# Mutating a nanobody against an ASCH domain-containing protein

The nanobody covered a largely acidic surface on an ASCH domain-containing protein from Methanobrevibacter. Two stretches of the target chain, each contributing helix and loop, formed the site. Among their aspartates and glutamates lay nonpolar side chains and glycines, whose exposed backbone allowed a close approach.

Target sequence: MINLIKFNKKYYQSIIDGIKTQTLRTSNKRLLEDEIVKAIFPGTELELKIKITDIGYKQFKYLNEEDAMLEGYDSLDELKKDLLSIYPRLDNFDRLYYYRFKVVDDNA

Starting nanobody: QLQLVESGGGLVQAGGSMRLSCAASGSIDGLLWGWHRQAPGKQRELVAAILDDVTRYDDSVKGRFTISRDNTKNTVYLQMNSLKVEDTAVYYCARLVAPSDEGSYWGQGTQVTVSS

Modelled complex:
Amino acid sequence: MINLIKFNKKYYQSIIDGIKTQTLRTSNKRLLEDEIVKAIFPGTELELKIKITDIGYKQFKYLNEEDAMLEGYDSLDELKKDLLSIYPRLDNFDRLYYYRFKVVDDNA
Amino acid sequence: QLQLVESGGGLVQAGGSMRLSCAASGSIDGLLWGWHRQAPGKQRELVAAILDDVTRYDDSVKGRFTISRDNTKNTVYLQMNSLKVEDTAVYYCARLVAPSDEGSYWGQGTQVTVSS
């Protein structure tokens, strides 16, 4: 059974282009390094296979401009603003789990 | 509409150097920029990205390629050193946009060919 991970459809093109290569979650998804996961985009028929390349966690206050870049944002403020819209009770000391990934080409 | 024009590609011997330029029709300051490449029969892949002073590189080019920018010329650069035959590809400049239904904005591409 392959694990699923949901993304907003606004991230589809950036993920397939290799721009967004990190996702931040408020809970441990118990994914493994090198695991192949199905990315799905609710409200669409879009699907991607992604390989988890790095796993970790950091407190919200320790997000930096590199996180903004890996998430595909023009600034840390925009990343934090979007995260707070998704998780309105998030505070500086809350742990976020990061999953870094790349799209897997099934045609090889 | 944003227009991006890549230049600087061509033929180069393995071990050589080349600098690609991407001229934007508007300001580049405060935006996420990148270089992608596509080799024949392969998917387009991110090579390097820059946001302010933060840079990111694909593992295959780390230590050999440097992305940079000149805000006064609205130009993004890719300095490529120690070139290998496997670096042969069409290189595309991009204005990178993650939260967008339309995706990123791309130039027309510039061919880089590395001969052994």
């Amino acid at each position: 059974m392959i694990n699923l991970i949901k993304f907003n459809k606004k991230y589809y093109q950036s993920i397939i282009d290799g721009i967004k290569t990190q996702t931040l979650r408020t809970s441990n998804k118990r994914l493994l390094e090198d695991e192949i996961v199905k990315a799905i985009f609710p409200g669409t028929e879009l699907e991607l296979k992604i390989k988890i390349t790095d796993i970790g966690y950091k407190q919200f206050k320790y997000l930096n401009e590199e996180d903004a870049m890996l998430e595909g944002y023009d600034s840390l403020d925009e990343l934090k603003k979007d995260l707070l819209s998704i998780y309105p009770r998030l505070d500086n000391f809350d742990r976020l789990y990061y999953y870094r990934f790349k799209v897997v080409d099934d045609n090889a | 509409q944003l227009q991006l024009v890549e230049s600087g590609g061509g033929l180069v011997q393995a071990g050589g150097s080349m600098r690609l330029s991407c001229a934007a029709s508007g300001s580049i300051d405060g935006l996420l920029w990148g270089w992608h490449r596509q080799a024949p029969g392969k998917q387009r892949e991110l090579v390097a990205a820059i946001l302010d002073d933060v840079t990111r590189y694909d593992d295959s080019v780390k230590g050999r390629f440097t992305i940079s920018r000149d805000n006064t010329k609205n130009t993004v650069y890719l300095q490529m050193n120690s070139l290998k035959v496997e670096d042969t590809a069409v290189y595309y400049c991009a204005r990178l946009v993650a939260p967008s239904d339309e995706g990123s904005y791309w130039g027309q591409g510039t061919q880089v060919t590395v001969s052994s």

All three binding loops took part in the starting interface. CDR1 rested on target M69 and G72, CDR2 covered the helix bearing target E65 and M69, and CDR3 reached from target K10 across to D74.

Every structure and outcome described here was computed rather than measured. Each mutant was made from the running best and compared with it, and residues are numbered sequentially along each chain, without an antibody numbering scheme.

## L32N and A98N

Versus the starting design, the mutant carrying L32N and A98N was predicted to bind far worse. In CDR1, L32 had rested against target M69 and G72. In CDR3, A98 had fitted against target G72, with backbone hydrogen bonds to that glycine and to target S14.

The mutant could not be placed reliably on the target. Lost nonpolar contact and crowding were both plausible causes, but the pair did not separate them. Neither mutation was kept.

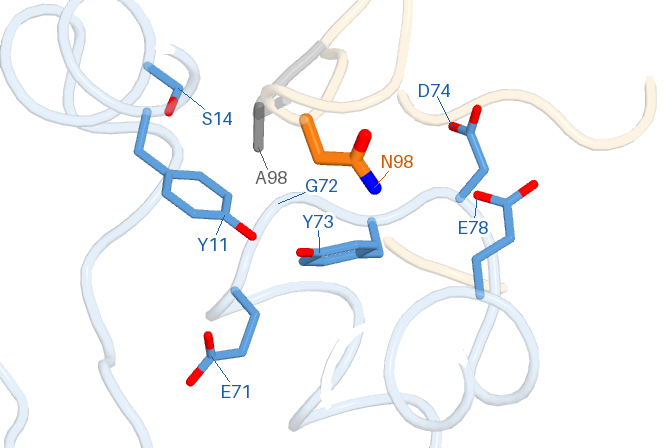
A98N overlaid on the earlier pose, with the old side chain gray, the new one orange and target residues, including Y11, S14 and G72, blue. Each close-up shows one of several predicted models, with close polar atoms joined by dashes; some don't hold up in repeat predictions, and the text doesn't count them.

## V54H and V97S

When V54H and V97S were applied to the binder, predicted binding dropped sharply. V54 in CDR2 had lain against target E65, E66 and M69, whereas V97 in CDR3 had only grazed target S14, I19 and G72.

No dependable pose emerged. A larger, more polar histidine may have fitted poorly against the helix, although the serine could also have contributed. The starting design remained the running best.

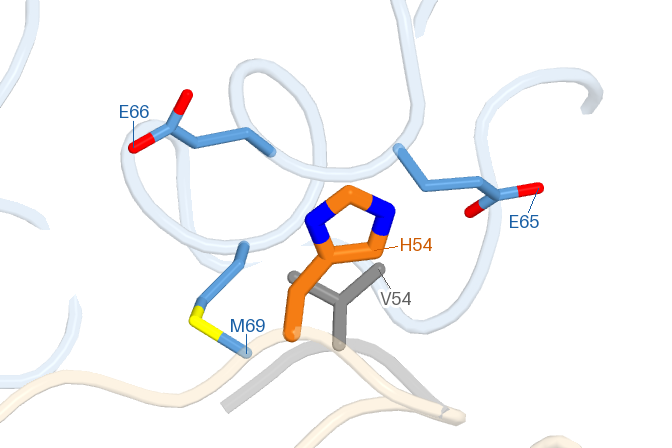
V54H beside target E65, E66 and M69.

## L31K

With L31K introduced, the modelled affinity held roughly steady. This CDR1 position made only glancing contact with target D74, as either leucine or lysine. A positive charge near an aspartate can be useful, but here no salt bridge formed, and the mutation was not adopted.

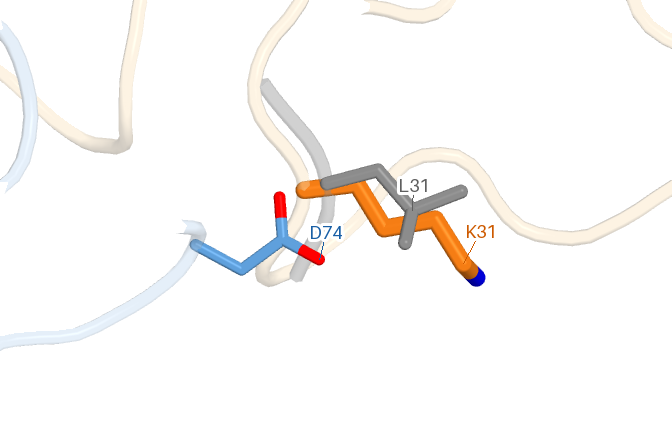
L31K near target D74.

## D101Q

The prediction for D101Q was weaker binding. D101 in CDR3 had just brushed target K10, and the glutamine mutant had no well-defined pose. Removing the negative charge may have cost some attraction to that lysine, but so slight a contact offered no firm explanation. The aspartate stayed.

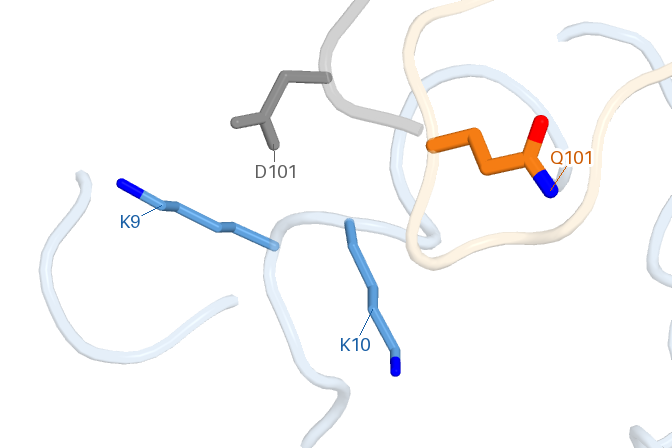
D101Q overlaid on the earlier pose, with target K9 and K10.

## V97R

V97R was predicted to be favorable for binding. Where valine had scarcely reached the target, arginine formed salt bridges with target D74 and E78. The neighboring binder residue A98 also gained contact with target Y11.

The long, positively charged side chain probably helped by reaching acidic groups that a short hydrocarbon could not engage. This mutant became the running best.

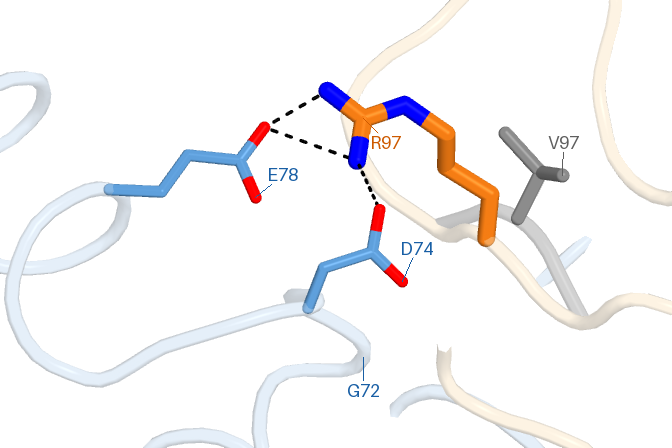
V97R with target G72, D74 and E78.

## D101Y

Versus the running best, which now carried R97, the D101Y mutant was predicted to bind worse. The aspartate had no consistent target contact in this background, while the tyrosine leaned against target Q13. An added contact therefore did not guarantee an improvement, and the contacts left the loss unexplained. The mutation was dropped.

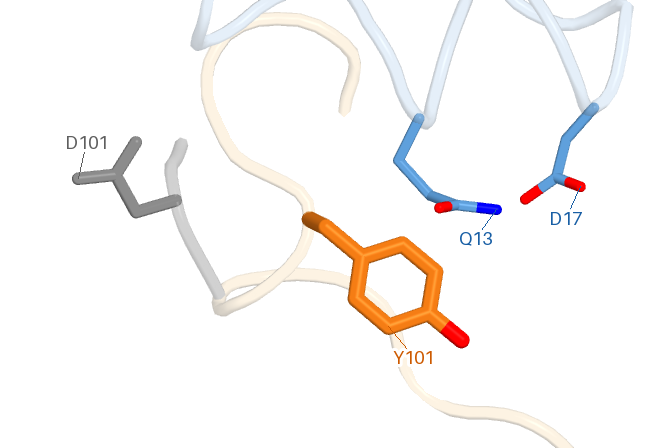
D101Y near target Q13 and D17, with the earlier binder overlaid on the new pose.

## A98H

When A98H was applied, computed binding fell steeply. The alanine had nestled among target Y11, K20 and G72, its backbone hydrogen-bonded to that of the glycine. With histidine, the binder's placement became uncertain.

A backbone hydrogen bond holds two chains close together, so there was probably room for a methyl group but not a ring. The earlier mutant containing A98N was consistent with this reading. Alanine was retained.

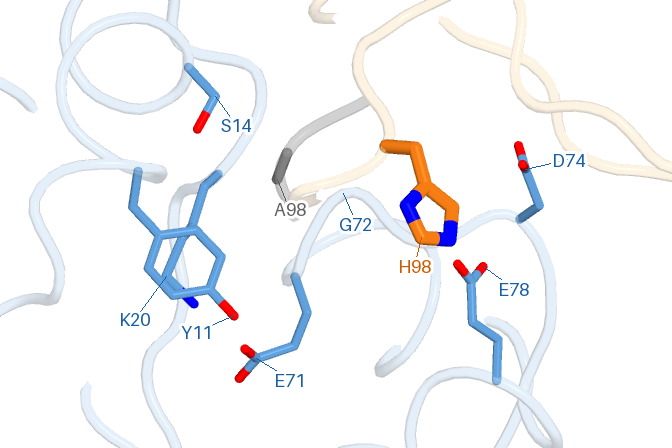
A98H overlaid on the earlier pose, among target residues including Y11, K20 and G72.

## L51D

With L51D introduced, the predicted affinity fell by a large margin. L51 in CDR2 had pressed against target M69 and D74, and the mutant yielded no reliable pose. Aspartate likely imposed two penalties, removing nonpolar surface from the methionine and bringing a negative charge toward target D74. The running best kept its leucine.

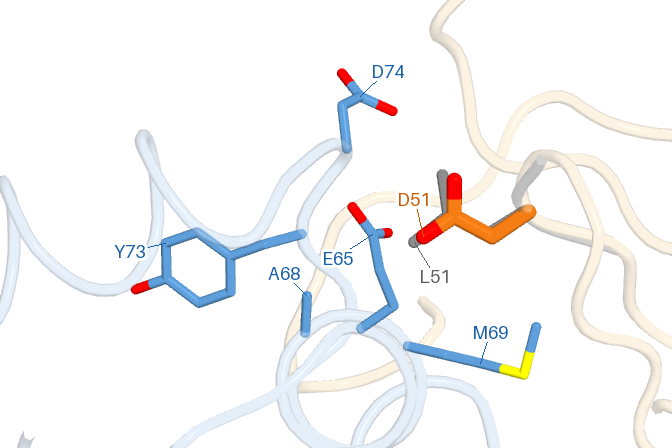
L51D overlaid on the earlier pose, with target E65, A68, M69, Y73 and D74.

## L31N

The calculation marked L31N as a loss in affinity. Asparagine, like leucine, only skimmed target D74, and elsewhere binder framework residue L46 gained contact with target G18. Neither observation accounted for the decline, and the mutation was discarded.

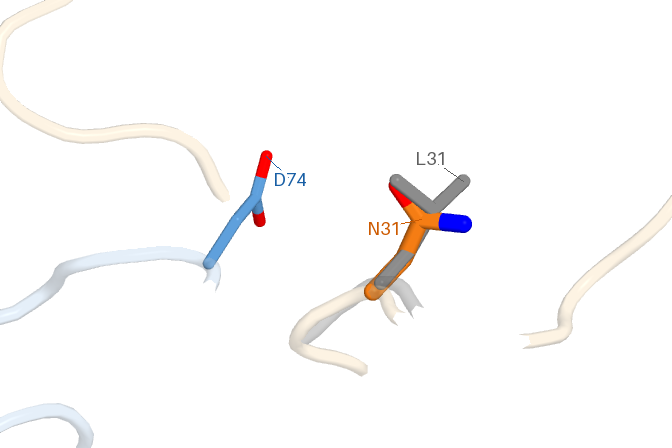
L31N near target D74.

## L31K in the V97R background

L31K was favorable for predicted binding in this background. Leucine had made marginal contact with target D74, but lysine now settled against it. No salt bridge was seen, although the positive charge plausibly suited the acidic surroundings.

The same mutation had been about neutral before V97R, so its value appeared to depend on the rest of the binder. K31 joined R97 in the running best.

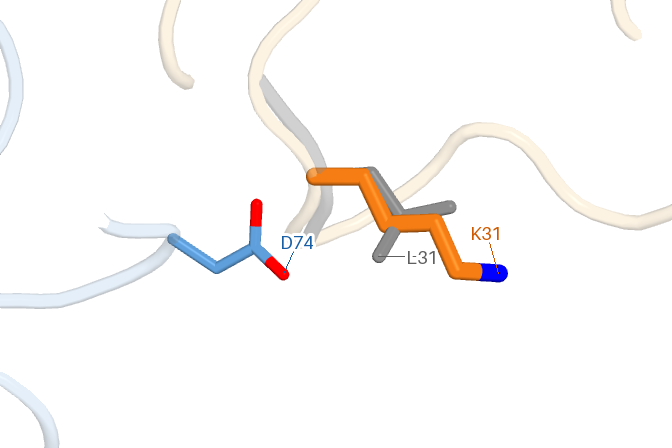
L31K beside target D74.

## D52N and D101P

Versus the running best, the mutant combining D52N and D101P was predicted to bind better. D52 in CDR2 had held a negative charge close to target E65. Asparagine, similar in shape but neutral, donated a hydrogen bond to that glutamate instead. At binder position 101, proline grazed target K10 much as aspartate had.

Relief of charge repulsion was one possible explanation, and stiffening of CDR3 by proline was another. Neither mutation was tested alone, so neither could take the credit. Both were carried forward.

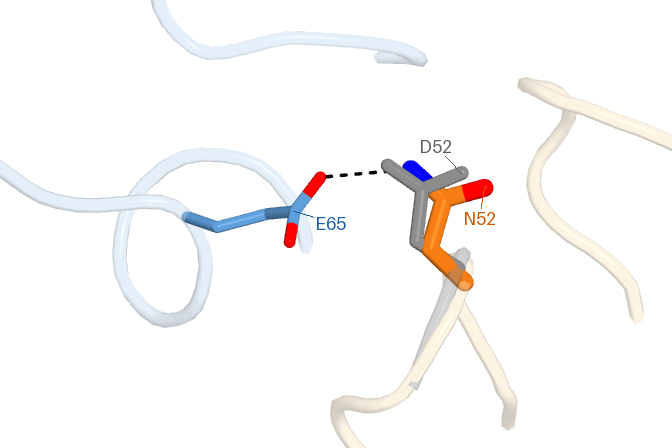
D52N beside target E65.

## G30K

When G30K was applied, expected binding stayed about flat. Glycine and lysine alike made only faint contact with target D74. The extra positive charge in CDR1 apparently lay too far from an acidic partner to matter, and the running best was unchanged.

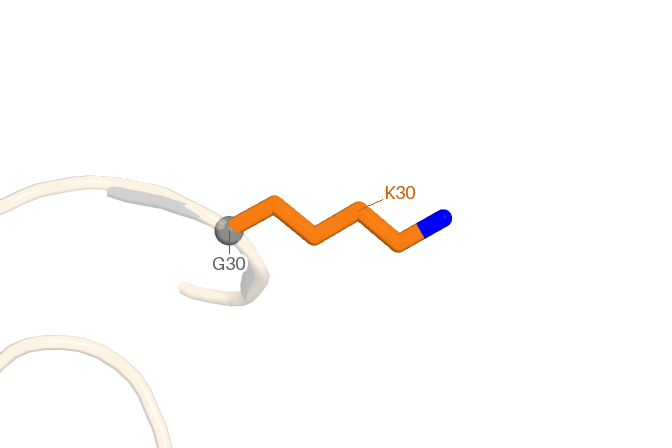
G30K, with no target residue close enough to be drawn.

## W33M

With W33M introduced, the modelled affinity rose. Neither tryptophan nor methionine at this CDR1 position touched the target consistently, and binder R56 lost its hydrogen bond to target T21.

The contacts thus did not explain the gain. A smaller, more flexible side chain may have let the neighboring loops settle differently. M33 became part of the running best.

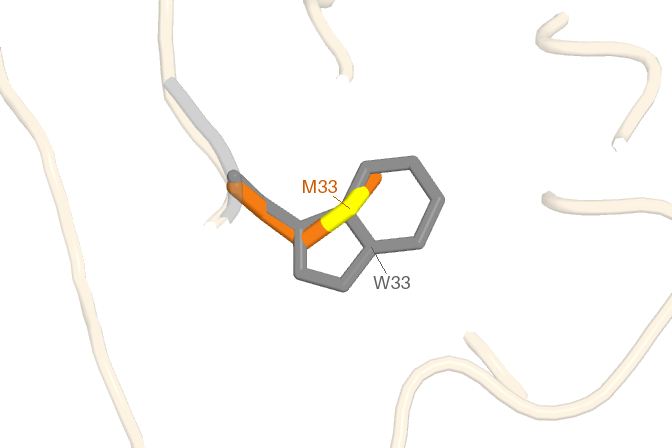
W33M, with no target residue near enough to appear.

## R95K

For R95K, the prediction pointed to lower affinity. Lysine preserved the salt bridge from this CDR3 position to target D74, but binder R97 lost its own bridge to the same aspartate. Elsewhere, binder R56 exchanged packing against target T21 for a hydrogen bond, and binder P99 gained contact with target Y11.

Conserving the charge was not enough. Arginine's longer reach and broad guanidinium group may have helped position target D74 between its partners. R95 was kept.

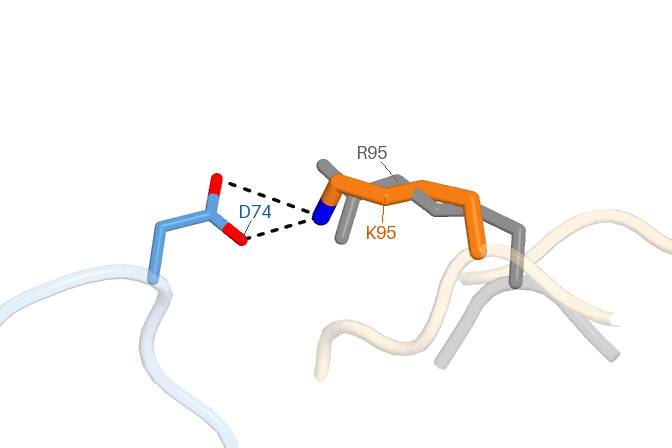
R95K beside target D74.

## N52S

N52S was about neutral for predicted binding. Asparagine had both touched and hydrogen-bonded to target E65, whereas serine made no lasting contact.

That hydrogen bond therefore seemed dispensable. If position 52 had contributed to the earlier gain, removal of its negative charge was the likelier reason. The running best retained N52.

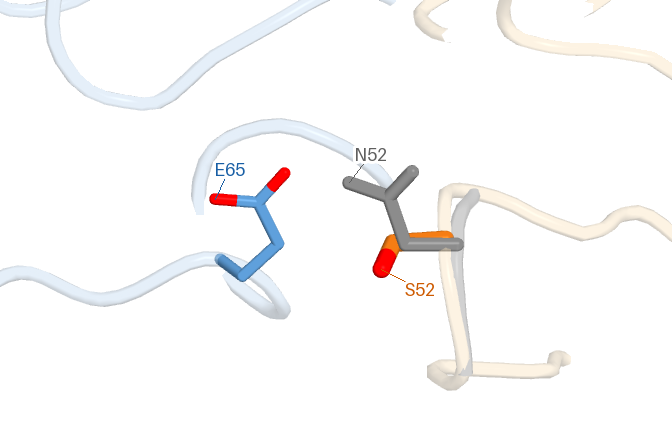
N52S near target E65.

## L32N

Versus the running best, L32N on its own was predicted to bind far worse. The backbone hydrogen bond to target D74 survived, but the side chain's contacts with target M69 and G72 disappeared. Binder L51 also lost its packing against target A68, as did binder R56 against target T21.

Leucine appeared to anchor a nonpolar cluster that a shorter, polar side chain could not support. This mutation might have sufficed to cause the loss seen when it was paired with A98N. It was rejected.

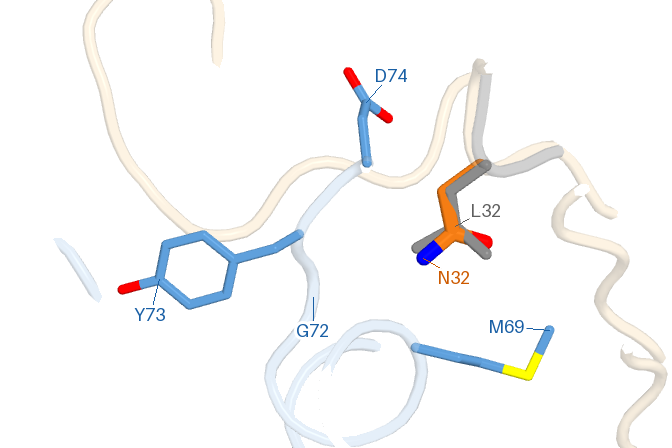
L32N with target M69, G72, Y73 and D74.

## R56H

When R56H was applied, predicted binding went down. Arginine at this CDR2 position had spanned target T21 and M69, one from each stretch of the site. Histidine touched target M69 and L70 but no longer reached T21. The shorter side chain probably gave up a useful link across the surface, and R56 stayed.

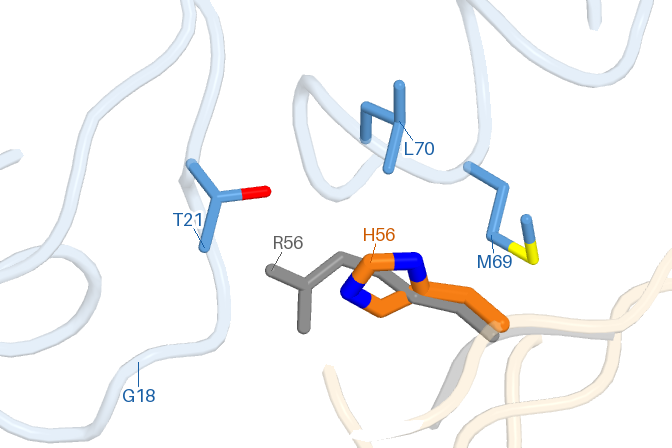
R56H with target G18, T21, M69 and L70.

## The resulting design

The best design overall carried L31K, W33M, D52N, V97R and D101P. It was predicted to bind far better than the starting nanobody, and its interface was modelled with confidence.

Final nanobody: QLQLVESGGGLVQAGGSMRLSCAASGSIDGKLMGWHRQAPGKQRELVAAILNDVTRYDDSVKGRFTISRDNTKNTVYLQMNSLKVEDTAVYYCARLRAPSPEGSYWGQGTQVTVSS

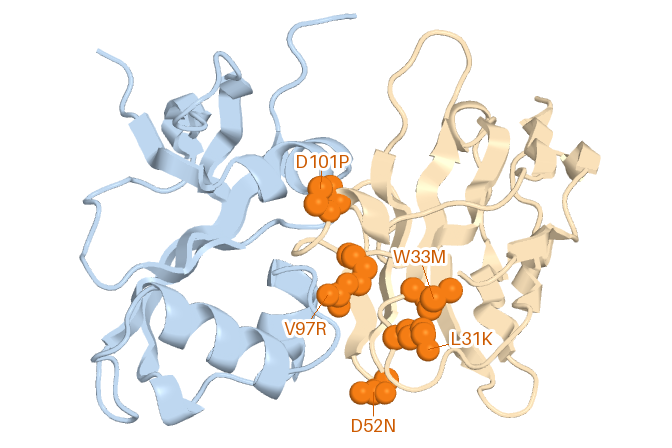
The whole final complex, with the target pale blue, the binder pale orange and the side chains that differ from the start shown as orange spheres.

## What the target favored in a binder

The predictions favored positive side chains placed within reach of target D74 and E78. Arginine served at binder positions 95 and 97, with lysine an inferior substitute at 95, while lysine at 31 helped once R97 was present. A lysine at 30, without a close partner, added nothing evident.

Around target M69, they favored nonpolar contact from binder L32 and L51, together with the long reach of R56. Binder V54 belonged to the same cluster, although it was changed only in a double mutant. Against target G72, a small residue at binder position 98 was preferred, and beside target E65, neutral asparagine and serine served about equally at position 52. Methionine at binder position 33 was favored for reasons the contacts did not reveal, and proline at 101 was supported only in combination with D52N.

The changes to avoid, by these predictions, were above all a polar side chain at binder position 32, an acid at 51 and bulk at 98. Asparagine at 31, histidine at 56, and glutamine or tyrosine at 101 also lowered predicted binding, though less severely.